The target was a type II toxin-antitoxin system toxin of the RelE/ParE family, from Sphingobacteriaceae.

Target sequence: MELKIKYSRIAFRDLKDIYQFISRDSVRYAKKEIDDIRYAIKKLRLHPYRGKVFEYSDDEFTRELVFKNYRIIYDIADNKTIIILTIHHHSRSLGRNSAIDI

Starting minibinder: SVAERRARTRRIFENIARKVARAGRPSPRDLELYEKFGQIVEIQEQAEEEESEVYEFDEDDDEEFYSDLINVPQ

Predicted structure:
Amino acid sequence: MELKIKYSRIAFRDLKDIYQFISRDSVRYAKKEIDDIRYAIKKLRLHPYRGKVFEYSDDEFTRELVFKNYRIIYDIADNKTIIILTIHHHSRSLGRNSAIDI
Amino acid sequence: SVAERRARTRRIFENIARKVARAGRPSPRDLELYEKFGQIVEIQEQAEEEESEVYEFDEDDDEEFYSDLINVPQ
């Protein structure tokens, strides 16, 4: 049985920020990058424990998946659901700053 | 359960907040995580139903996903 993927409002905002940042240069590349991130996330449906235990978690249910320069922090909420909590850029913040990352 | 999940994210926020508070110069990574998890917890505490905390998309319907991604107002 494959798990359902849900996105926190913060994780979806992170994806919007990534998309908007890249689309300034190329809408095609922005879409490709988001598709690649979504694909990495979709694989968690079959392998929910693939990410390592998140550094600040006290248990085994909050995990961090590394994909390119992204760190995808997610929660195995129950036996049917994964919630993507936030998508963090390893080397730089993508929050308010739209001009920094390559 | 929803309550257990919310408790986990609150505990994570508290752990990050403790590290940031102890640091002379908190790392940019820890400051970003502090901000993001603070916002996640705030949304959890204000939400009456789990549906207002999260988005779910049909994985085979890219049109729905990108419509929300591109056109959702701030």

All structures and outcomes described here are computed predictions, untested by experiment.

## Mutant 1

The starting design, the first reference, received Q39F, E56R, D62Q and F65E. The binder's Q39 had touched target I10 and R13, and E56 target K6. In its third helix, D62 had paired with target R38, while F65 lay against target F12, I34 and R38.

Predicted binding was greatly reduced. No reliable pose emerged, but placing a charge on a largely nonpolar patch and removing a salt bridge were plausible costs.

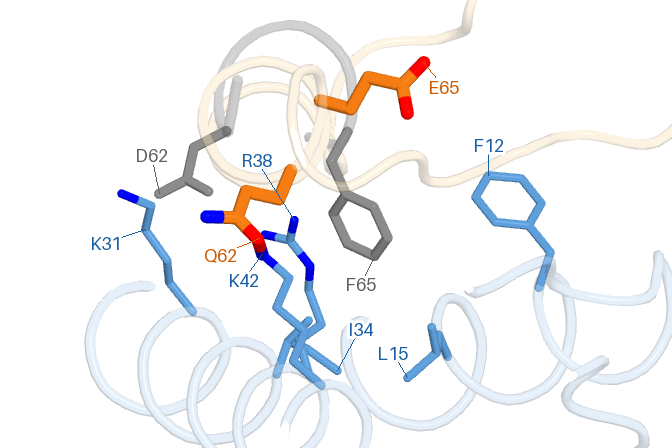
F65E and D62Q near target F12, I34 and R38, with old side chains gray, new ones orange and target residues blue. Each close-up shows one of several predicted models, with close polar atoms joined by dashes; the description keeps to bonds found in a majority of the models.

## Mutant 2

The swaps were R11K, K36L, Q39M and I40W. Binder R11 had formed a salt bridge with target D59. In the second helix, K36, Q39 and I40 had all touched target I10, also reaching D14, R13 and L85 respectively.

Predicted binding was sharply reduced. K11 switched to target D58, L36 lost the salt bridge to D14, and M39 hardly reached the target. W40 kept the old contacts and added target S8, but its bulk may have displaced binder T9, which left target L85.

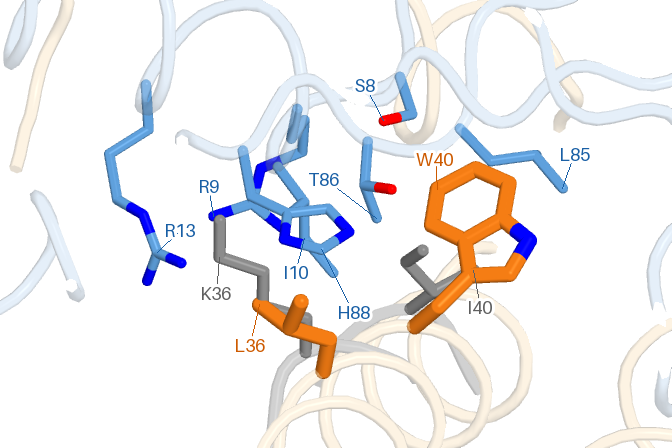
K36L and I40W beside target S8, I10, L85 and T86.

## Mutant 3

I16P replaced a first-helix residue resting on target Y56, and F65S replaced the binder's ring against target F12, I34 and R38.

The pair greatly reduced predicted binding, leaving no dependable pose. Proline disrupts helices and serine covers little nonpolar surface, so either could have been responsible.

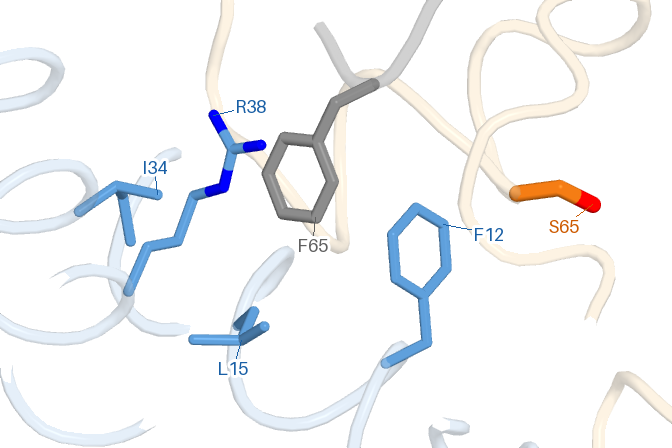
F65S laid onto the reference pose, with target F12, L15, I34 and R38.

## Mutant 4

This mutant combined I12A, K36P, F37Y and L69F. Binder I12 and F37 had shared target F54, K36 had paired with target D14, and L69 had sat among target F12, L15, K16, Y19 and I34.

Predicted binding was much reduced, and the binder could not be placed with confidence. A proline within the second helix and lost packing at position 12 were likely liabilities.

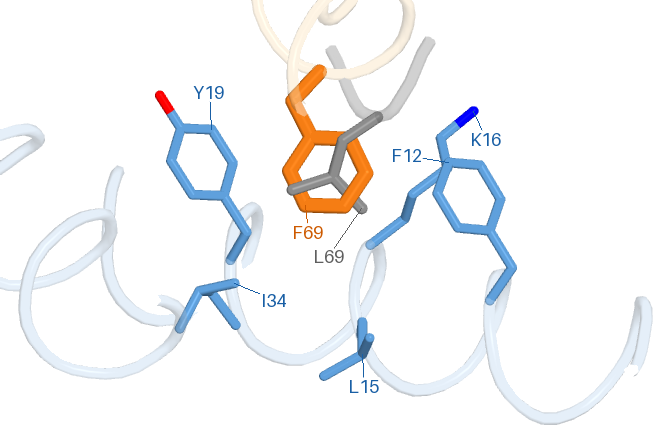
L69F among target F12, L15, K16, Y19 and I34.

## Mutant 5

Next came N15Y, I16A, I40F and F57I. Binder N15 and I16 had held target Y56, with N15 hydrogen-bonding to its backbone and to target D58. I40 had touched target I10 and L85, and the loop residue F57 target Y7 and F12.

The result was a large reduction in predicted binding. Without a trustworthy pose, a looser hold on target Y56 and crowding at position 40 remained conjectures.

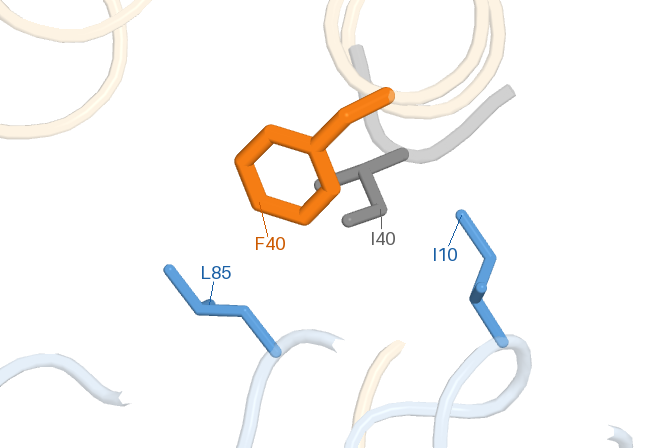
I40F next to target I10 and L85.

## Mutant 6

R8N and I40Y altered the first two helices. Binder R8 had lain along target D59 and F61 and formed a salt bridge with D75; I40 had covered target I10 and L85.

Predicted binding was steeply reduced. N8 only hydrogen-bonded to target T62, although binder R5 took over the bridge to D75. Y40 added target S8 while binder T9 lost L85, as with tryptophan, suggesting limited room for a ring.

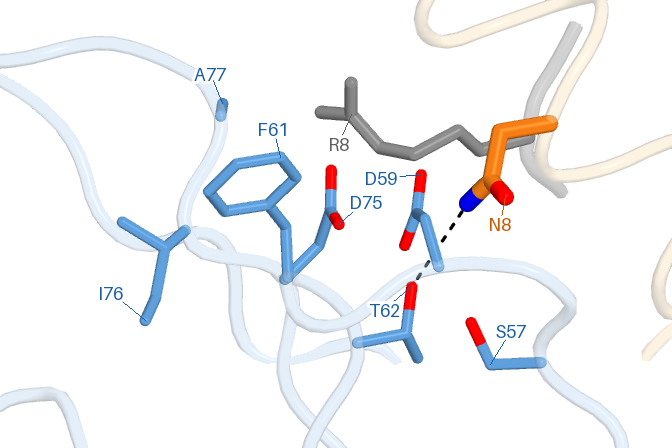
R8N near target D59, F61, T62 and D75.

## Mutant 7

F57L and Y66I each replaced an aromatic side chain. Binder F57 had touched target Y7 and F12; Y66 had packed against target K31 and I34 and hydrogen-bonded to D35 and the K31 backbone.

Predicted binding was essentially unchanged, and the reference stayed. L57 kept both partners, while I66 lost the hydrogen bonds but touched target Y19, K31 and I34. Nonpolar coverage apparently sufficed at both positions.

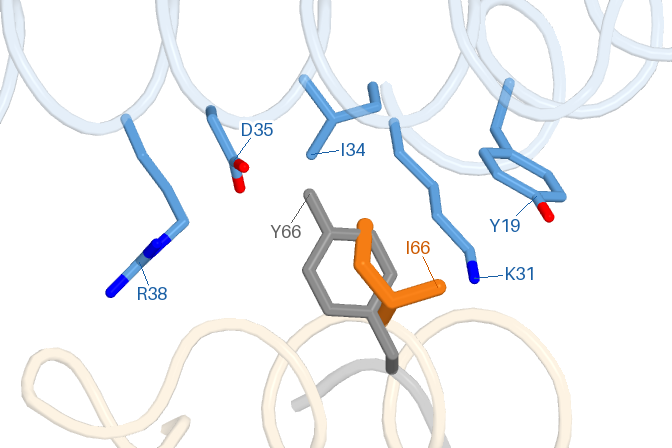
Y66I beside target Y19, K31, I34 and D35.

## Mutant 8

The swaps were R5K, N15S, L33Q and E56I. Binder R5 had touched target I83, N15 target Y56 and D58, L33 target F54 and Y56, and E56 target K6.

Predicted binding was heavily reduced. S15 kept only its hydrogen bond to the target's Y56 backbone, binder K19 lost that tyrosine, and the long loop rearranged its backbone pairing. Q33 still met both target rings, but a polar amide probably suited them less than leucine.

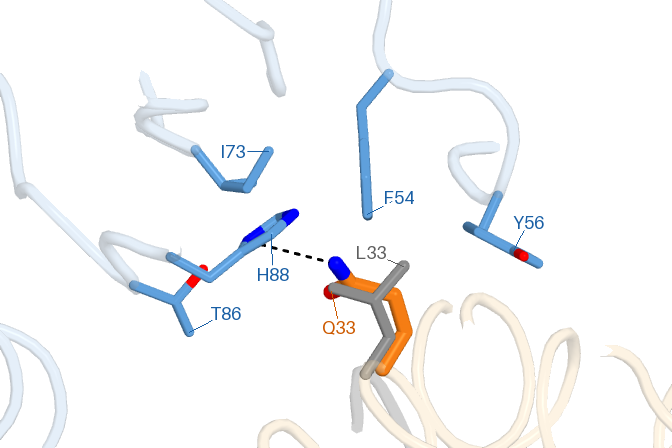
L33Q against target F54 and Y56.

## Mutant 9

R8Q removed the binder's salt-bridge partner for target D75, and I40E put an acid where isoleucine had covered target I10 and L85.

Together they greatly reduced predicted binding. Q8 hydrogen-bonded to target T62 and D75, and E40 left L85 and paired with target R9. Binder I12 also lost target F54 and Y56. The new polar contacts seemingly could not repay the lost packing.

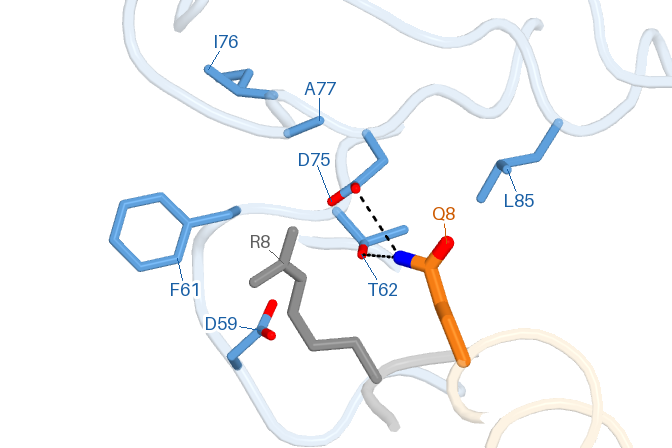
R8Q near target D59, F61, T62 and D75.

## Mutant 10

Y66W and L69F enlarged two residues in the third helix. Binder Y66 had met target K31, I34 and D35, and L69 the patch around target F12, L15 and Y19.

Predicted binding was improved, and this mutant became the reference. W66 lay against target Y7, F12, L15 and R38, while F69 kept all of leucine's partners. Broader coverage of this nonpolar face may have helped, although neither swap was tested alone.

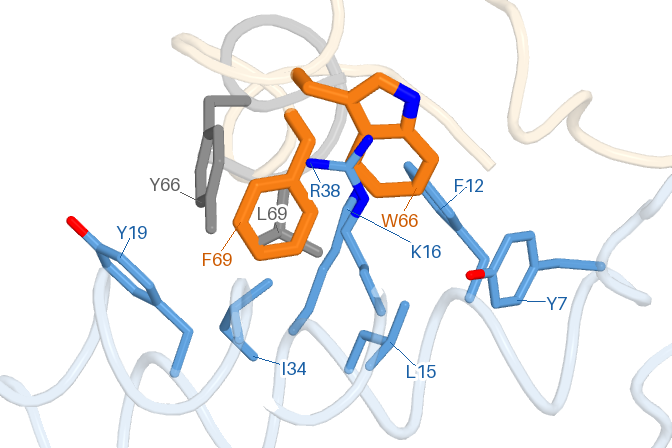
L69F and Y66W with target Y7, F12, L15, Y19 and R38.

## Mutant 11

R29Y, V54F and V72L accompanied the reversal F69L. Binder R29 had paired with target E55 and touched H88, while V54 had no stable contact in this reference. F69 and V72 had both met target F12 and K16.

Predicted binding improved, making this mutant the reference, and the pose shifted. Y29 lay against target R71 and H88, binder F54 against target K6, Y7 and I83, and L72 against target F12, R13 and K16. The binder's E53 and Y55 regained backbone hydrogen bonds to target R9 and Y7, and W66 settled by target Y19, K31, I34 and D35. A better-seated loop was one possible reason; phenylalanine at 69 was evidently dispensable.

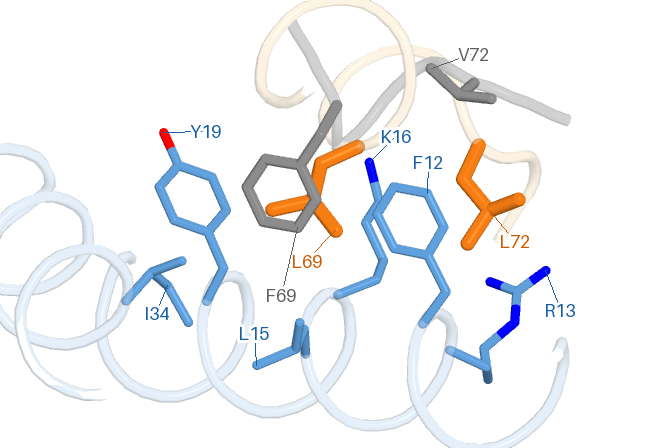
F69L and V72L near target F12, R13, L15 and K16.

## Mutant 12

This mutant carried R5H, I16F, K36R and L72I. Binder R5 had touched target A77 and I83, I16 target Y56, K36 target I10 and D14, and L72 target F12, R13 and K16.

Predicted binding was markedly reduced. Yet R36 and I72 kept their partners, H5 hydrogen-bonded to target D75, and F16 added target F54. Binder N15 and L33 lost packing against target Y56, perhaps crowded by the new ring, but the contacts did not fully explain so large a drop.

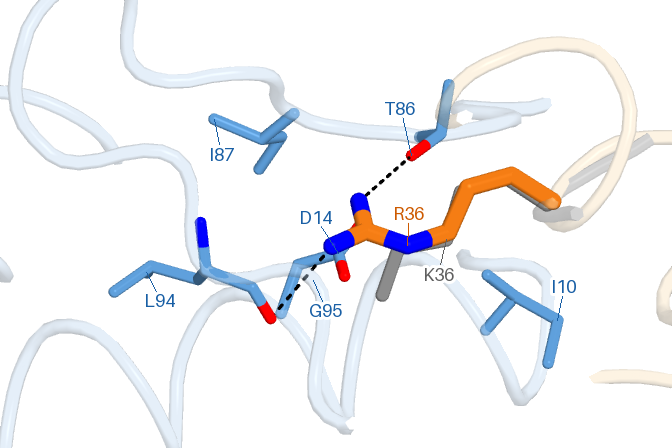
K36R beside target I10, D14 and T86.

## Mutant 13

I12T and W66E made two hydrophobic positions polar. Binder I12 had nestled among target F54, Y56, S57 and T62, and W66 had spanned target Y19, K31, I34 and D35.

Predicted binding was reduced. T12 kept only the two aromatic partners. E66 formed a salt bridge with target K31 but sat near the like-charged D35 and left Y19 and I34. Lost packing probably outweighed the new ion pair.

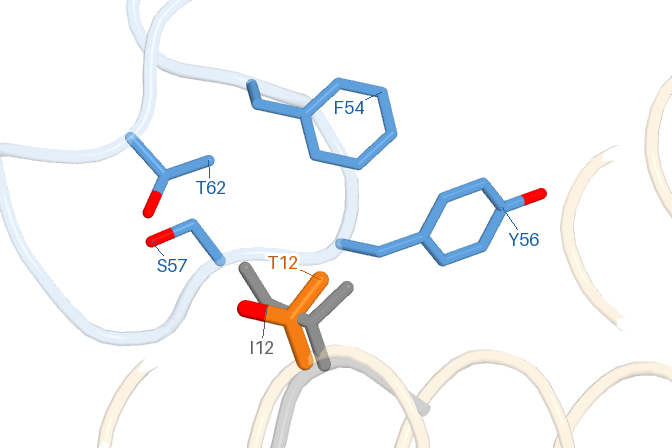
I12T among target F54, Y56, S57 and T62.

## Mutant 14

E14R changed a binder residue with no lasting target contact, and F54V took away the ring lying on target K6, Y7 and I83.

These swaps reduced predicted binding, and the pose moved. Neither new side chain held the target, and binder E53 and Y55 lost their backbone hydrogen bonds. This suggested that the ring had anchored the loop, though an indirect effect of R14 could not be excluded.

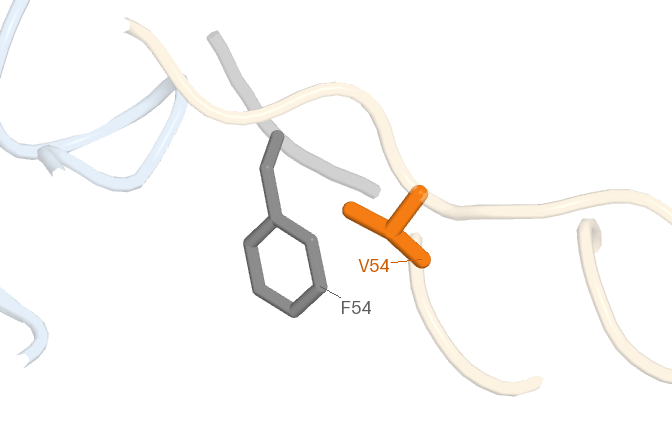
F54V, with the old binder laid onto the new pose and no target residue close enough to be drawn.

## Mutant 15

The swaps were K19L, E32H, F65I and L69R. Binder K19 had hydrogen-bonded to target Y56, E32 had engaged target H88 and R92, and F65 and L69 had jointly covered target F12 and L15.

Predicted binding was strongly reduced. L19 lost the hydrogen bond and H32 the salt bridge to R92. I65 made no persistent contact and R69 touched only target F12, so uncovering this nonpolar face was a likely cost.

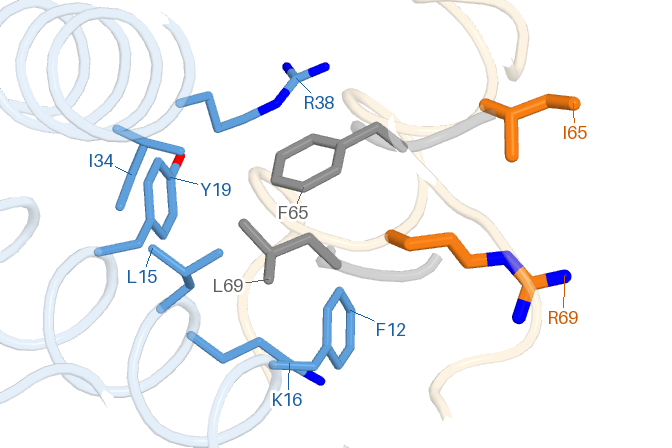
L69R and F65I near target F12, L15, I34 and R38.

## Mutant 16

I16L, E32D, F54E and W66Y were combined. Binder I16 had touched target Y56, E32 target H88 and R92, F54 target K6, Y7 and I83, and W66 the target's surface from Y19 to D35.

Predicted binding was far lower. L16 kept its partner, D32 lost target R92, and Y66 lost target Y19 while hydrogen-bonding to K31 and D35. E54 made only a backbone hydrogen bond to target R9, again pointing to the value of loop packing.

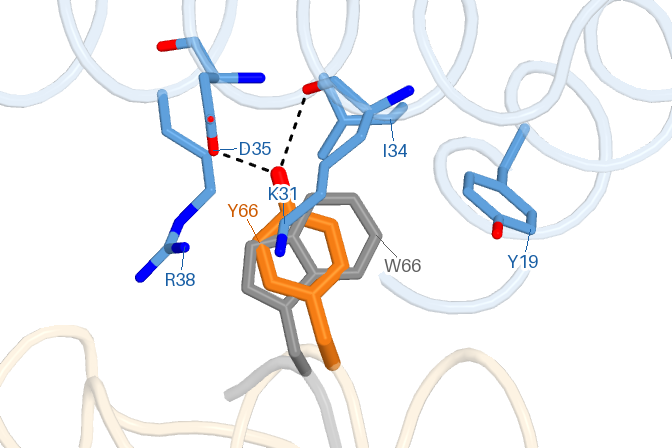
W66Y beside target Y19, K31, I34 and D35.

## Mutant 17

This mutant carried I16L, Y29A, E32Y and F57L. Binder I16 had rested on target Y56, Y29 on target R71 and H88, and F57 on target Y7 and F12; E32 had engaged target H88 and R92.

Predicted binding was about unchanged, so the reference stood. Both leucines kept some packing, while A29 only grazed the target. Y32 lay on target H88 and hydrogen-bonded to D14 and the I87 backbone, possibly compensating for the lost ring and salt bridge.

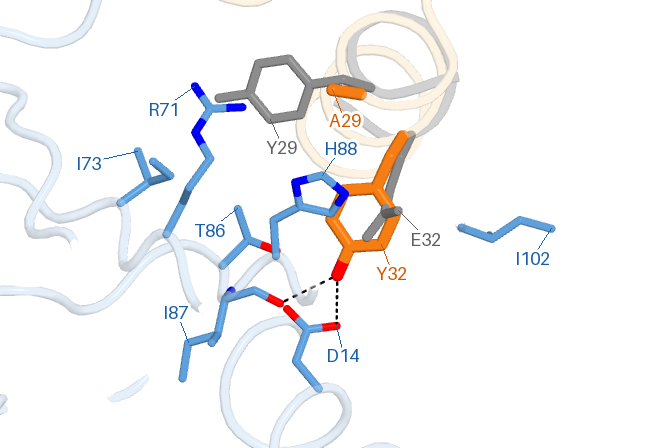
E32Y and Y29A near target D14, R71, I87 and H88.

## What the target wants

The best design was mutant 11, which carried R29Y, V54F, Y66W and V72L and had greatly improved predicted binding relative to the start.

Final sequence: SVAERRARTRRIFENIARKVARAGRPSPYDLELYEKFGQIVEIQEQAEEEESEFYEFDEDDDEEFWSDLINLPQ

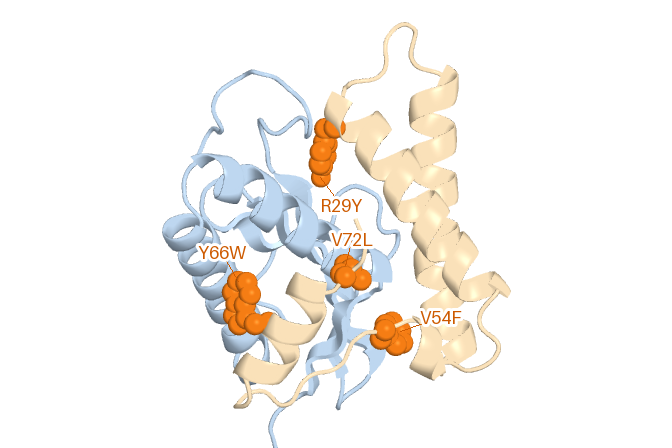
The final complex, with the target pale blue, the binder pale orange and side chains that differ from the start as orange spheres.

Because swaps came in groups, single-position preferences remained inferences. The predictions favored hydrophobic binder residues at 12, 16, 33 and 37 around target F54 and Y56, and a compact one at 40 against target I10 and L85. Around these, they favored keeping R8 and K36 for salt bridges to target D75 and D14, and N15 and K19 for hydrogen bonds to target Y56.

In the binder's loop, they favored phenylalanine at 54, beside the backbone pairing with target Y7 and R9. On the target face formed by F12, L15, Y19 and I34, they favored binder F65 with large hydrophobic residues at 66 and 69, and leucine at 72 nearby. Binder positions 29, 32 and 57 appeared more tolerant.

The predictions argued against helix prolines, aromatic rings at 40, shorter neutral residues at 8, and trading nonpolar packing for charge, even where a new salt bridge formed.